Engineer: The starting design is a 68-residue minibinder against Helicobacter ribosome-binding factor A.

The target sequence is: MNAHKERLESNLLELLQEALASLNDSELNSLSVTKVECSKGKHHAYVFVLSSDHKILSKLKKAEGLIRQFVLQASGWFKCPKLSFVSDNSLEKQLRLDAIFNEIAKGKDND

The starting binder is: SMLEKKIKEYIEKVKKNEKYLSKEDKKIFEKVVKEFKAGGLSYEKKLNMLDTLIDLAEIILREVRKAQ

The predicted pose of the binder on its target:
């Protein structure tokens, strides 16, 4: 919508990636953050991560406080949004669609 | 965005194969197109749209294979 929100989302994404990388948990410190979407009031953000494992997402939820503390300390910001961690399987879905349409094209070319 | 460009490409591919869809599935596709054109979709809604497009594409593939 506006450039200020997009800059916040981009800056938060970079800080979250650093925060995850700083954790002593090998299941969390290798996760990729792919997208951050802040609410209009900027009180809450969805954090999309490359994992579909419910145990991983649960561990992230339990670590939210630590992650937010890292963001505040690294950024100097007055406030960090509350975070909801969700799975991002966008690339997996795109690869599946690409494969399906490749098969559709093959079926029609054999005619 | 990159995801929006990909969704547009998939919509165009479904459109080119619309003849393989039932009337009911065409209505689902029309709703996807309407929502995409309206804009302002959250990332989560774009992911859900990819799911709907996958379902439609799989239907098309099955019908293309039956026509063989």
């Amino acid at each position: 919508m506006n450039a200020h929100k997009e800059r916040l989302e981009s800056n938060l994404l970079e800080l979250l990636q650093e925060a995850l990388a700083s954790l002593n948990d090998s299941e969390l410190n290798s996760l990729s953050v792919t997208k951050v979407e802040c609410s209009k009031g900027k009180h809450h953000a969805y954090v999309f991560v490359l994992s579909s494992d419910h145990k991983i997402l649960s561990k992230l939820k339990k670590a939210e406080g630590l992650i937010r503390q890292f963001v505040l300390q690294a950024s100097g910001w007055f406030k960090c949004p509350k975070l909801s961690f969700v799975s991002d399987n966008s690339l997996e879905k795109q690869l599946r669609l690409d494969a399906i349409f490749n098969e559709i094209a093959k079926g029609k070319d054999n005619d | 965005s990159m995801l929006e460009k990909k969704i547009k490409e998939y919509i165009e591919k479904v459109k080119k194969n619309e003849k393989y869809l039932s009337k009911e599935d065409k209505k689902i596709f029309e709703k996807v197109v309407k929502e995409f054109k309206a804009g302002g979709l959250s990332y989560e809604k774009k992911l859900n749209m990819l799911d709907t497009l996958i379902d439609l594409a799989e239907i098309i593939l099955r019908e293309v294979r039956k026509a063989q």

How does it sit?

Analyst: All structures and binding outcomes here are computed predictions, not assay measurements. The binder's first and third helices lie along a target helix, with binder Tyr10, Leu53, Ile54, Ala57, Ile60 and Leu61 covering the target's hydrophobic Leu97, Ile100, Phe101 and Ile104. Binder Lys6, Asp51, Glu58 and Arg65 form salt bridges with target Asp98, Lys93, Arg96 and Glu103, respectively. Near the start of the third helix, binder Tyr43 and Leu47 meet the target's sheet around Phe48.

Engineer: Taking that as the baseline, and making every substitution in the binder, does Leu61→Ala cost us any binding?

Analyst: No, predicted binding holds. The third-helix leucine touches target Ile100, Glu103 and Ile104, while alanine keeps only Ile104. The extra reach appears dispensable, but with no gain the baseline stays.

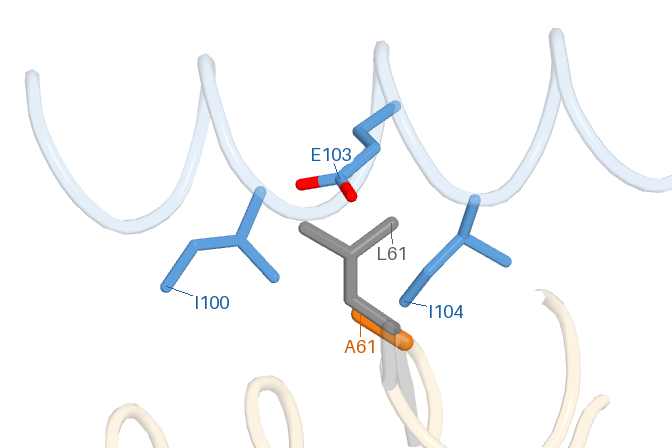
Leu61→Ala beside target Ile100, Glu103 and Ile104, with the old side chain gray, the new one orange and target residues blue. Dashes in these pictures mark polar contacts in a single prediction; the text counts only contacts that most of the models share.

Engineer: Is the Lys13→Tyr variant a stronger or weaker binder than the baseline?

Analyst: Neither, it is predicted to be about on par, so lysine stays. Both side chains rest against target Phe101 from the first helix. Lysine's hydrocarbon stem may already supply what a ring would offer there.

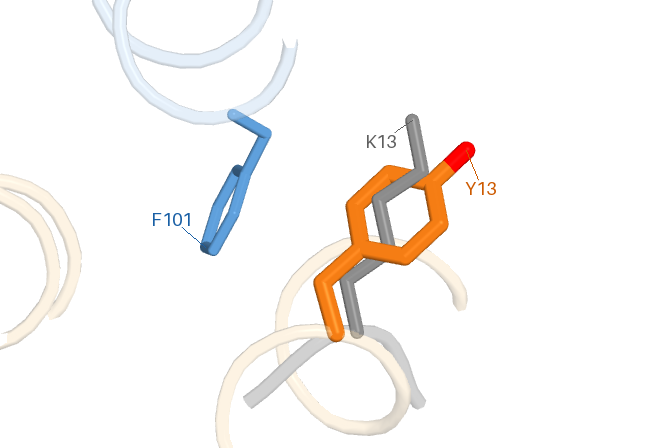
Lys13→Tyr with target Phe101.

Engineer: Does Glu44→Leu improve binding, or is it a liability?

Analyst: It improves predicted binding, and this variant becomes the baseline. Early in the third helix, the glutamate only grazes target Glu37 and Phe48, whereas leucine settles against target Tyr46. A hydrophobic side chain probably suits this aromatic patch better, and removing an acid near Glu37 may also help.

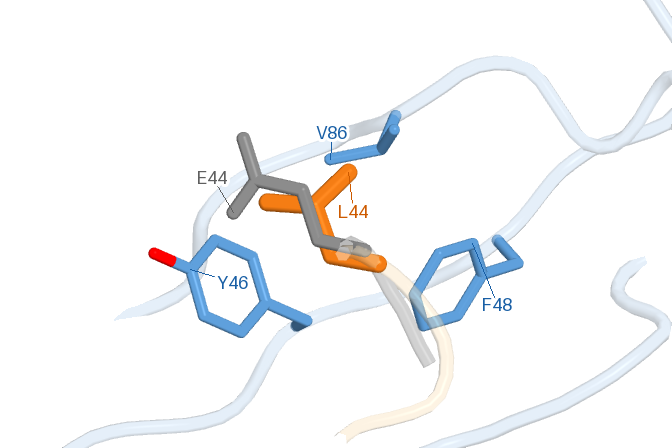
Glu44→Leu with target Tyr46, Phe48 and Val86.

Engineer: Do we give up any binding with Tyr43→His?

Analyst: No, modelled binding holds, and tyrosine stays. Tyrosine lies against target Lys35, Phe48 and Asp88, hydrogen-bonds to Asp88 and Ser90, and bonds through its backbone to Glu37. Histidine gives up the Ser90 bond and the packing against Asp88 but keeps the rest, so a smaller ring seems adequate.

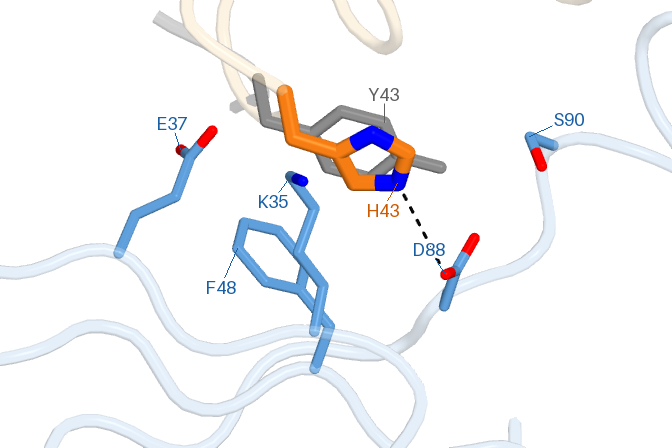
Tyr43→His with target Lys35, Glu37, Phe48, Asp88 and Ser90.

Engineer: Is a variant with Asn17→Leu, Leu47→Tyr and Val64→Tyr stronger or weaker?

Analyst: Far weaker in the prediction, so we discard it. Binder Leu17 trades a hydrogen bond to target Lys108 for contact with Ile104, and binder Tyr64 adds hydrogen bonds to the backbone of target Gly107 and Lys108. But binder Tyr47 finds no steady partner, where leucine touches target Phe48 and Ser90. The binder shifts, and its Tyr43 leaves target Lys35, Glu37 and Phe48. Disruption at the sheet may outweigh the new contacts, though no single substitution can be blamed.

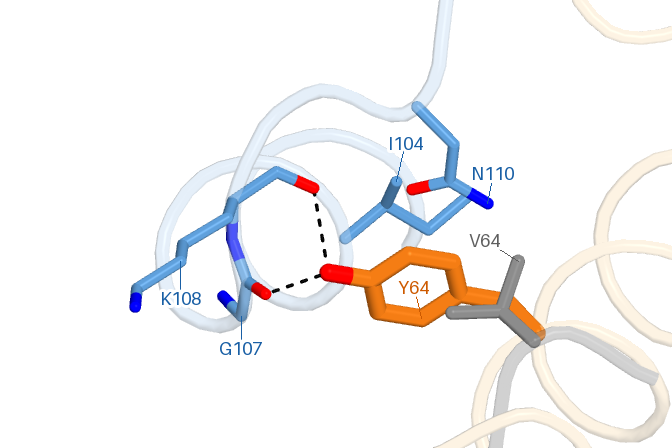
Val64→Tyr with target Ile104, Gly107, Lys108 and Asn110, the old binder laid onto the new pose.

Engineer: Do Leu50→Met, Ile54→Met and Gln68→Glu together help or hurt?

Analyst: Neither, the set is predicted to be neutral and is not kept. In mid-helix, binder Met50 trades target Ser90 for Gln94 and Leu97 while retaining Lys93, and binder Met54 keeps isoleucine's partners. The terminal Glu68 loses glutamine's hydrogen bond to the backbone of target Gly107. Some neighboring packing is rearranged too, suggesting that the middle of the interface can accommodate flexible hydrophobic side chains.

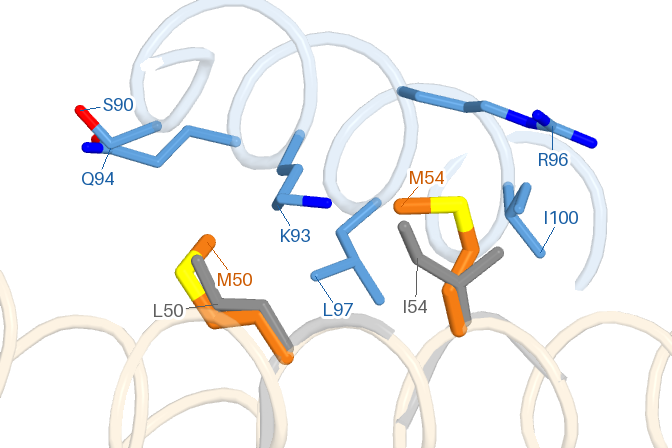
Ile54→Met and Leu50→Met with target Ser90, Lys93, Gln94, Arg96, Leu97 and Ile100.

Engineer: Does Leu47→Ile cost us anything?

Analyst: No, computed binding is about the same, and leucine stays. Isoleucine still touches target Phe48 and Ser90, and it packs against Lys93 where leucine has a backbone hydrogen bond. Matching size and hydrophobicity probably matter more than the branching.

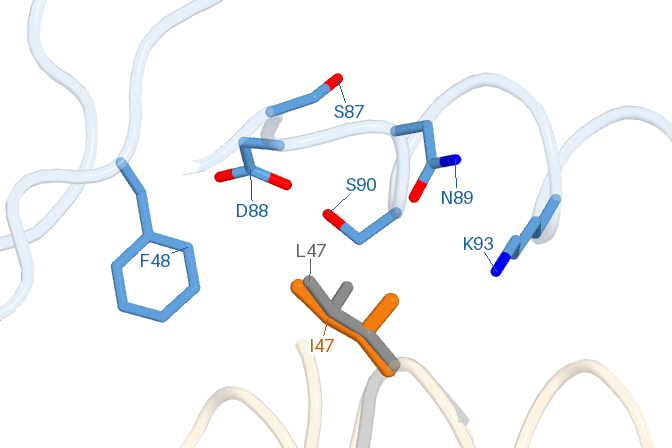
Leu47→Ile with target Phe48, Ser90 and Lys93.

Engineer: Is the Tyr43→Glu variant stronger or weaker than the baseline?

Analyst: Weaker, as predicted, so it is dropped. Glutamate keeps contact with target Lys35 and Phe48 and the backbone bond to Glu37, but loses Asp88 and Ser90. Since histidine is tolerated, the likely trouble is losing the ring, placing a negative charge near the target's acidic Glu37 and Asp88, or both.

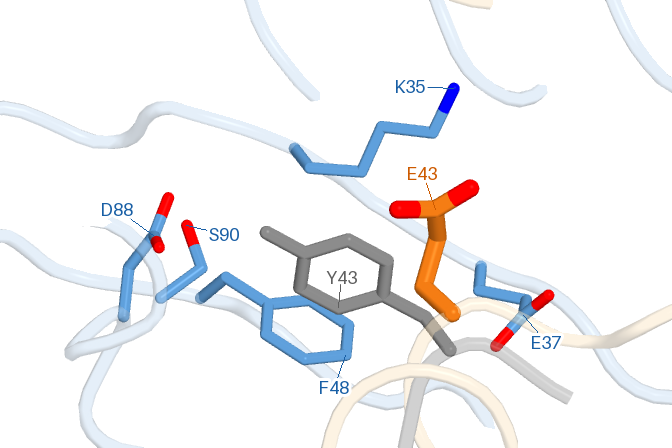
Tyr43→Glu with target Lys35, Glu37, Phe48, Asp88 and Ser90.

Engineer: Are Tyr43→Asn, Leu47→Val and Leu50→Tyr an improvement or a liability?

Analyst: A large predicted liability, and we keep none of them. Binder Asn43 loses target Asp88 and Ser90, and the shorter Val47 scarcely reaches target Phe48. Binder Tyr50 gains target Gln94 and Leu97, but the salt bridge from binder Lys6 to target Asp98 goes. Less bulk at the sheet and more in mid-helix may spoil the fit, though the effects cannot be separated.

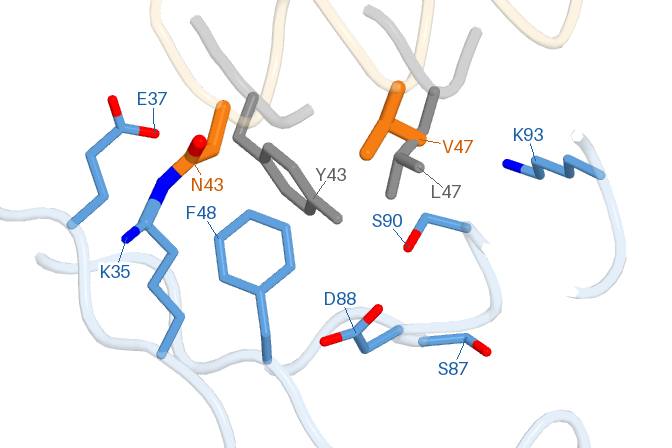
Tyr43→Asn and Leu47→Val with target Lys35, Glu37, Phe48, Asp88, Ser90 and Lys93.

Engineer: Is there a binding penalty for Ser42→Arg?

Analyst: None is predicted, nor any gain, so serine stays. From the loop before the third helix, serine only brushes target Glu37, while arginine forms a salt bridge with it. An exposed ion pair may add little because water already solvates both charges well.

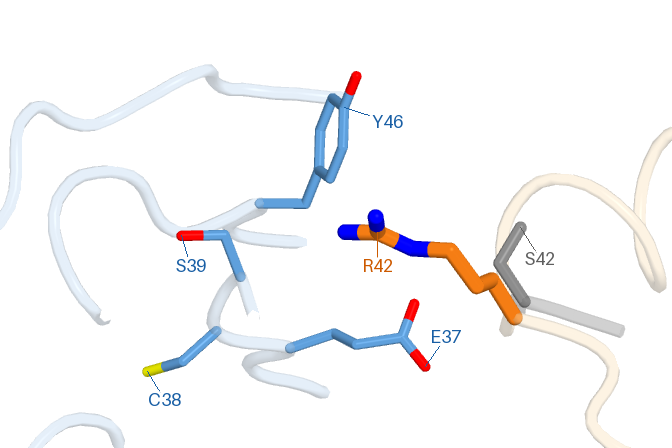
Ser42→Arg with target Glu37, Cys38, Ser39 and Tyr46.

Engineer: Do Tyr43→Pro, Leu47→Val and Leu50→Phe make a stronger or weaker binder?

Analyst: A much weaker one in the prediction, so the baseline stands. Binder Pro43 touches target Tyr46 and Phe48 but loses Lys35, Asp88 and the backbone bond to Glu37; proline has no amide hydrogen to donate. Binder Val47 loses target Phe48, while binder Phe50 trades target Ser90 for Gln94 and Leu97. This variant shares valine at 47 and a ring at 50 with the Asn43 variant, so proline need not be the cause.

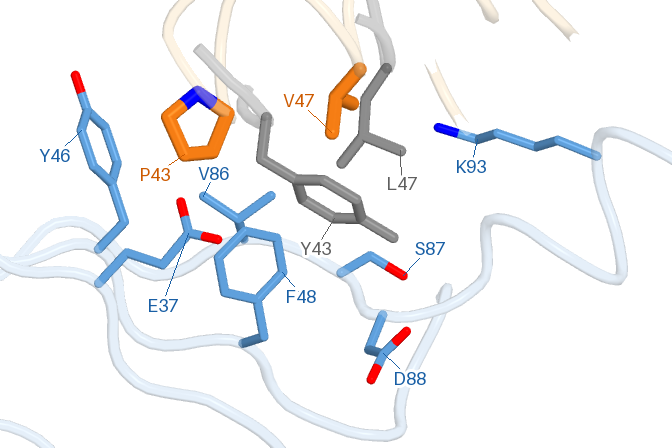
Tyr43→Pro and Leu47→Val with target Glu37, Tyr46, Phe48, Asp88 and Lys93.

Engineer: Do Tyr10→Ser, Ser42→Tyr and Leu50→Ile improve binding or work against it?

Analyst: They are predicted to work heavily against it, and are dropped. Binder Tyr10 spans target Gln94, Leu97, Asp98 and Phe101, whereas serine makes only a hydrogen bond to Gln94. Binder Tyr42 barely meets the target, Ile50 loses target Ser90, and binder Tyr43 loses its hold on target Lys35 and Glu37. Removing the broad first-helix ring is a plausible cause, but it is not isolated.

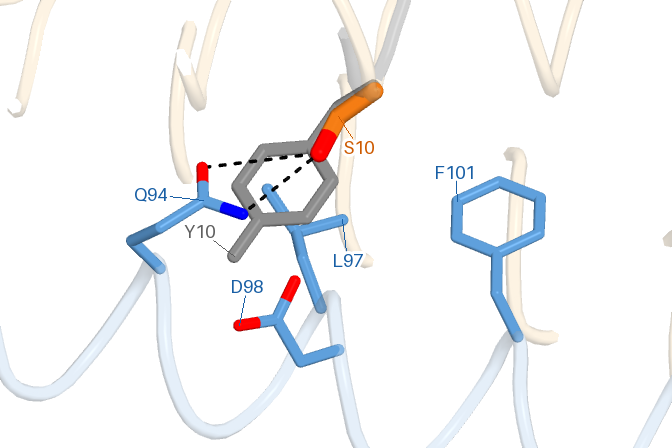
Tyr10→Ser with target Gln94, Leu97, Asp98 and Phe101, the old binder laid onto the new pose.

Engineer: Do Asp51→Tyr, Ala57→Leu and Gln68→Lys cost us binding?

Analyst: Yes, predicted binding falls sharply, and they are not kept. The variant has no reliable placement on the target, so its contacts cannot explain the result. In the baseline, binder Asp51 pairs with target Lys93, Ala57 fits against target Ile100 and Phe101, and Gln68 bonds to target Gly107. Crowding at 57 is only a guess.

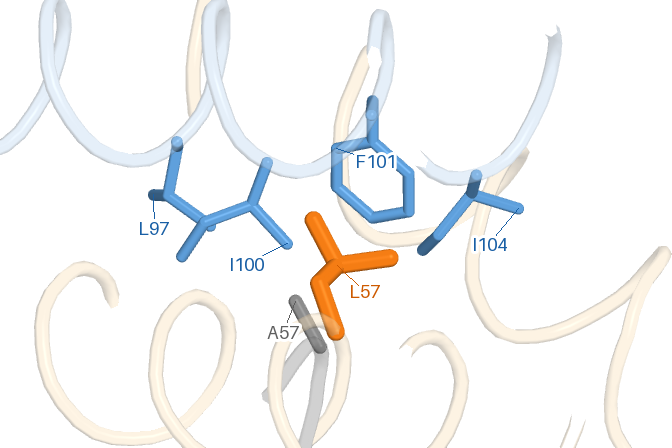
Ala57→Leu with target Leu97, Ile100, Phe101 and Ile104, the variant laid onto the earlier design's pose.

Engineer: Is Gln68→Leu on its own stronger or weaker?

Analyst: Its predicted binding is far weaker, so glutamine stays. Leucine rests against target Gly107 instead of hydrogen-bonding to its backbone. Far away, binder Lys6 loses its salt bridge to target Asp98, and binder Tyr43 leaves target Lys35. The local change hardly explains so large a drop, since the Glu68 variant loses the same hydrogen bond and holds up.

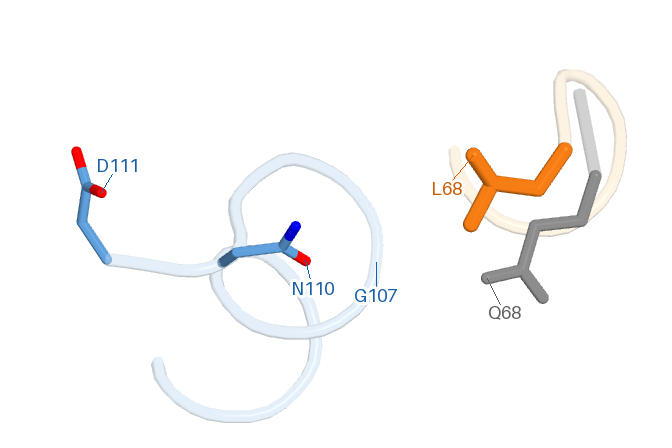
Gln68→Leu with target Gly107, Asn110 and Asp111.

Engineer: Is Asp51→Asn a benefit or a liability?

Analyst: Neither, it is neutral in the prediction, and aspartate stays. This third-helix position still packs against target Lys93, with a hydrogen bond replacing the salt bridge. A polar partner appears sufficient without the charge.

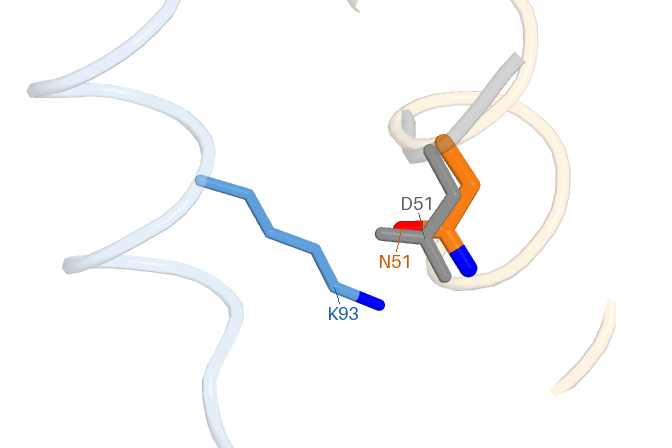
Asp51→Asn with target Lys93.

Engineer: Do we lose binding with Tyr43→Asp, Val64→Phe and Ala67→His?

Analyst: Yes, modelled binding drops, so the baseline stands. Binder Asp43 gains a salt bridge to target Lys35, but sits close to the like-charged Glu37 and loses Asp88. Binder Phe64 adds target Ile104, while binder Ile60 loses it, and position 67 makes no steady contact before or after. Charge repulsion would fit the Glu43 result, although the other substitutions may contribute.

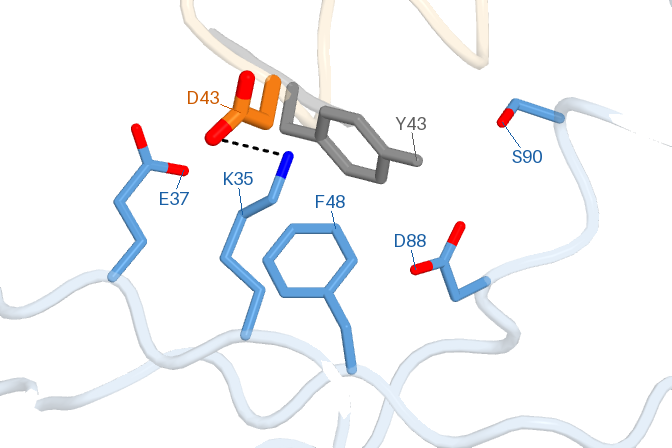
Tyr43→Asp with target Lys35, Glu37, Phe48, Asp88 and Ser90.

Engineer: Is a variant with Tyr43→Phe, Leu61→Ala and Val64→Ile stronger or weaker?

Analyst: Stronger in the prediction, and it becomes the baseline. Binder Phe43 keeps the packing on target Lys35, Phe48 and Asp88 and the backbone bond to Glu37, without tyrosine's hydroxyl bonds. Binder Ala61 again touches only target Ile104, and binder Ile64 meets Ile104 where valine touches Gly107 and Lys108. Better hydrophobic packing may explain the gain. Leu61→Ala alone is neutral in the starting design, but nothing isolates which substitution helps here.

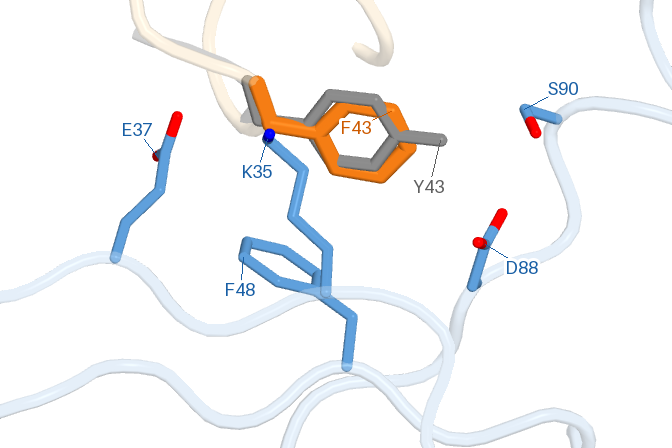
Tyr43→Phe with target Lys35, Glu37, Phe48, Asp88 and Ser90.

Engineer: Which design is best overall?

Analyst: That one, carrying Tyr43→Phe, Glu44→Leu, Leu61→Ala and Val64→Ile. It is predicted to bind far better than the start, with a confidently modelled interface.

Its sequence is: SMLEKKIKEYIEKVKKNEKYLSKEDKKIFEKVVKEFKAGGLSFLKKLNMLDTLIDLAEIIAREIRKAQ

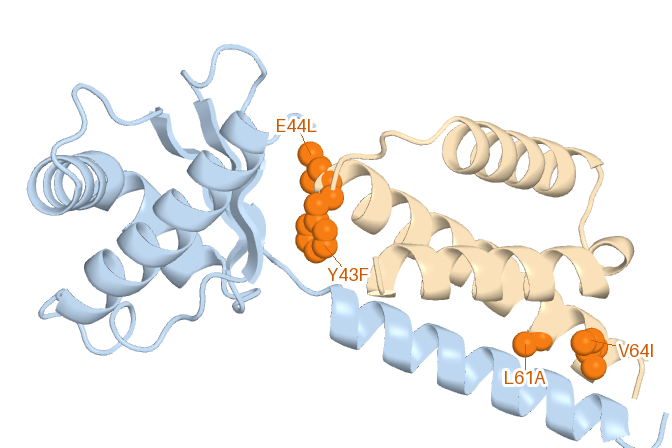
The whole final complex, with the target pale blue, the binder pale orange and side chains that differ from the start as orange spheres.

Engineer: What does this target want from a binder?

Analyst: The predictions favor hydrophobic cover on both its sheet and its helix. At the sheet, that means an uncharged ring at binder position 43, leucine at 44 against target Tyr46 and Phe48, and leucine or isoleucine at 47. Along the helix, the best design uses binder Tyr10, aliphatic side chains at 50, 53, 54, 60 and 64, and alanines at 57 and 61 to cover the face from target Ser90 to Ile104. A polar side chain at binder 51 suits target Lys93, while an added salt bridge from 42 brings no predicted gain.

The predictions argue against an acid at binder 43 and leucine at 68. With less certainty, because these substitutions appear only in combinations, they also discourage shrinking Tyr10, putting valine or tyrosine at 47, placing a ring at 50 or 51, and enlarging Ala57.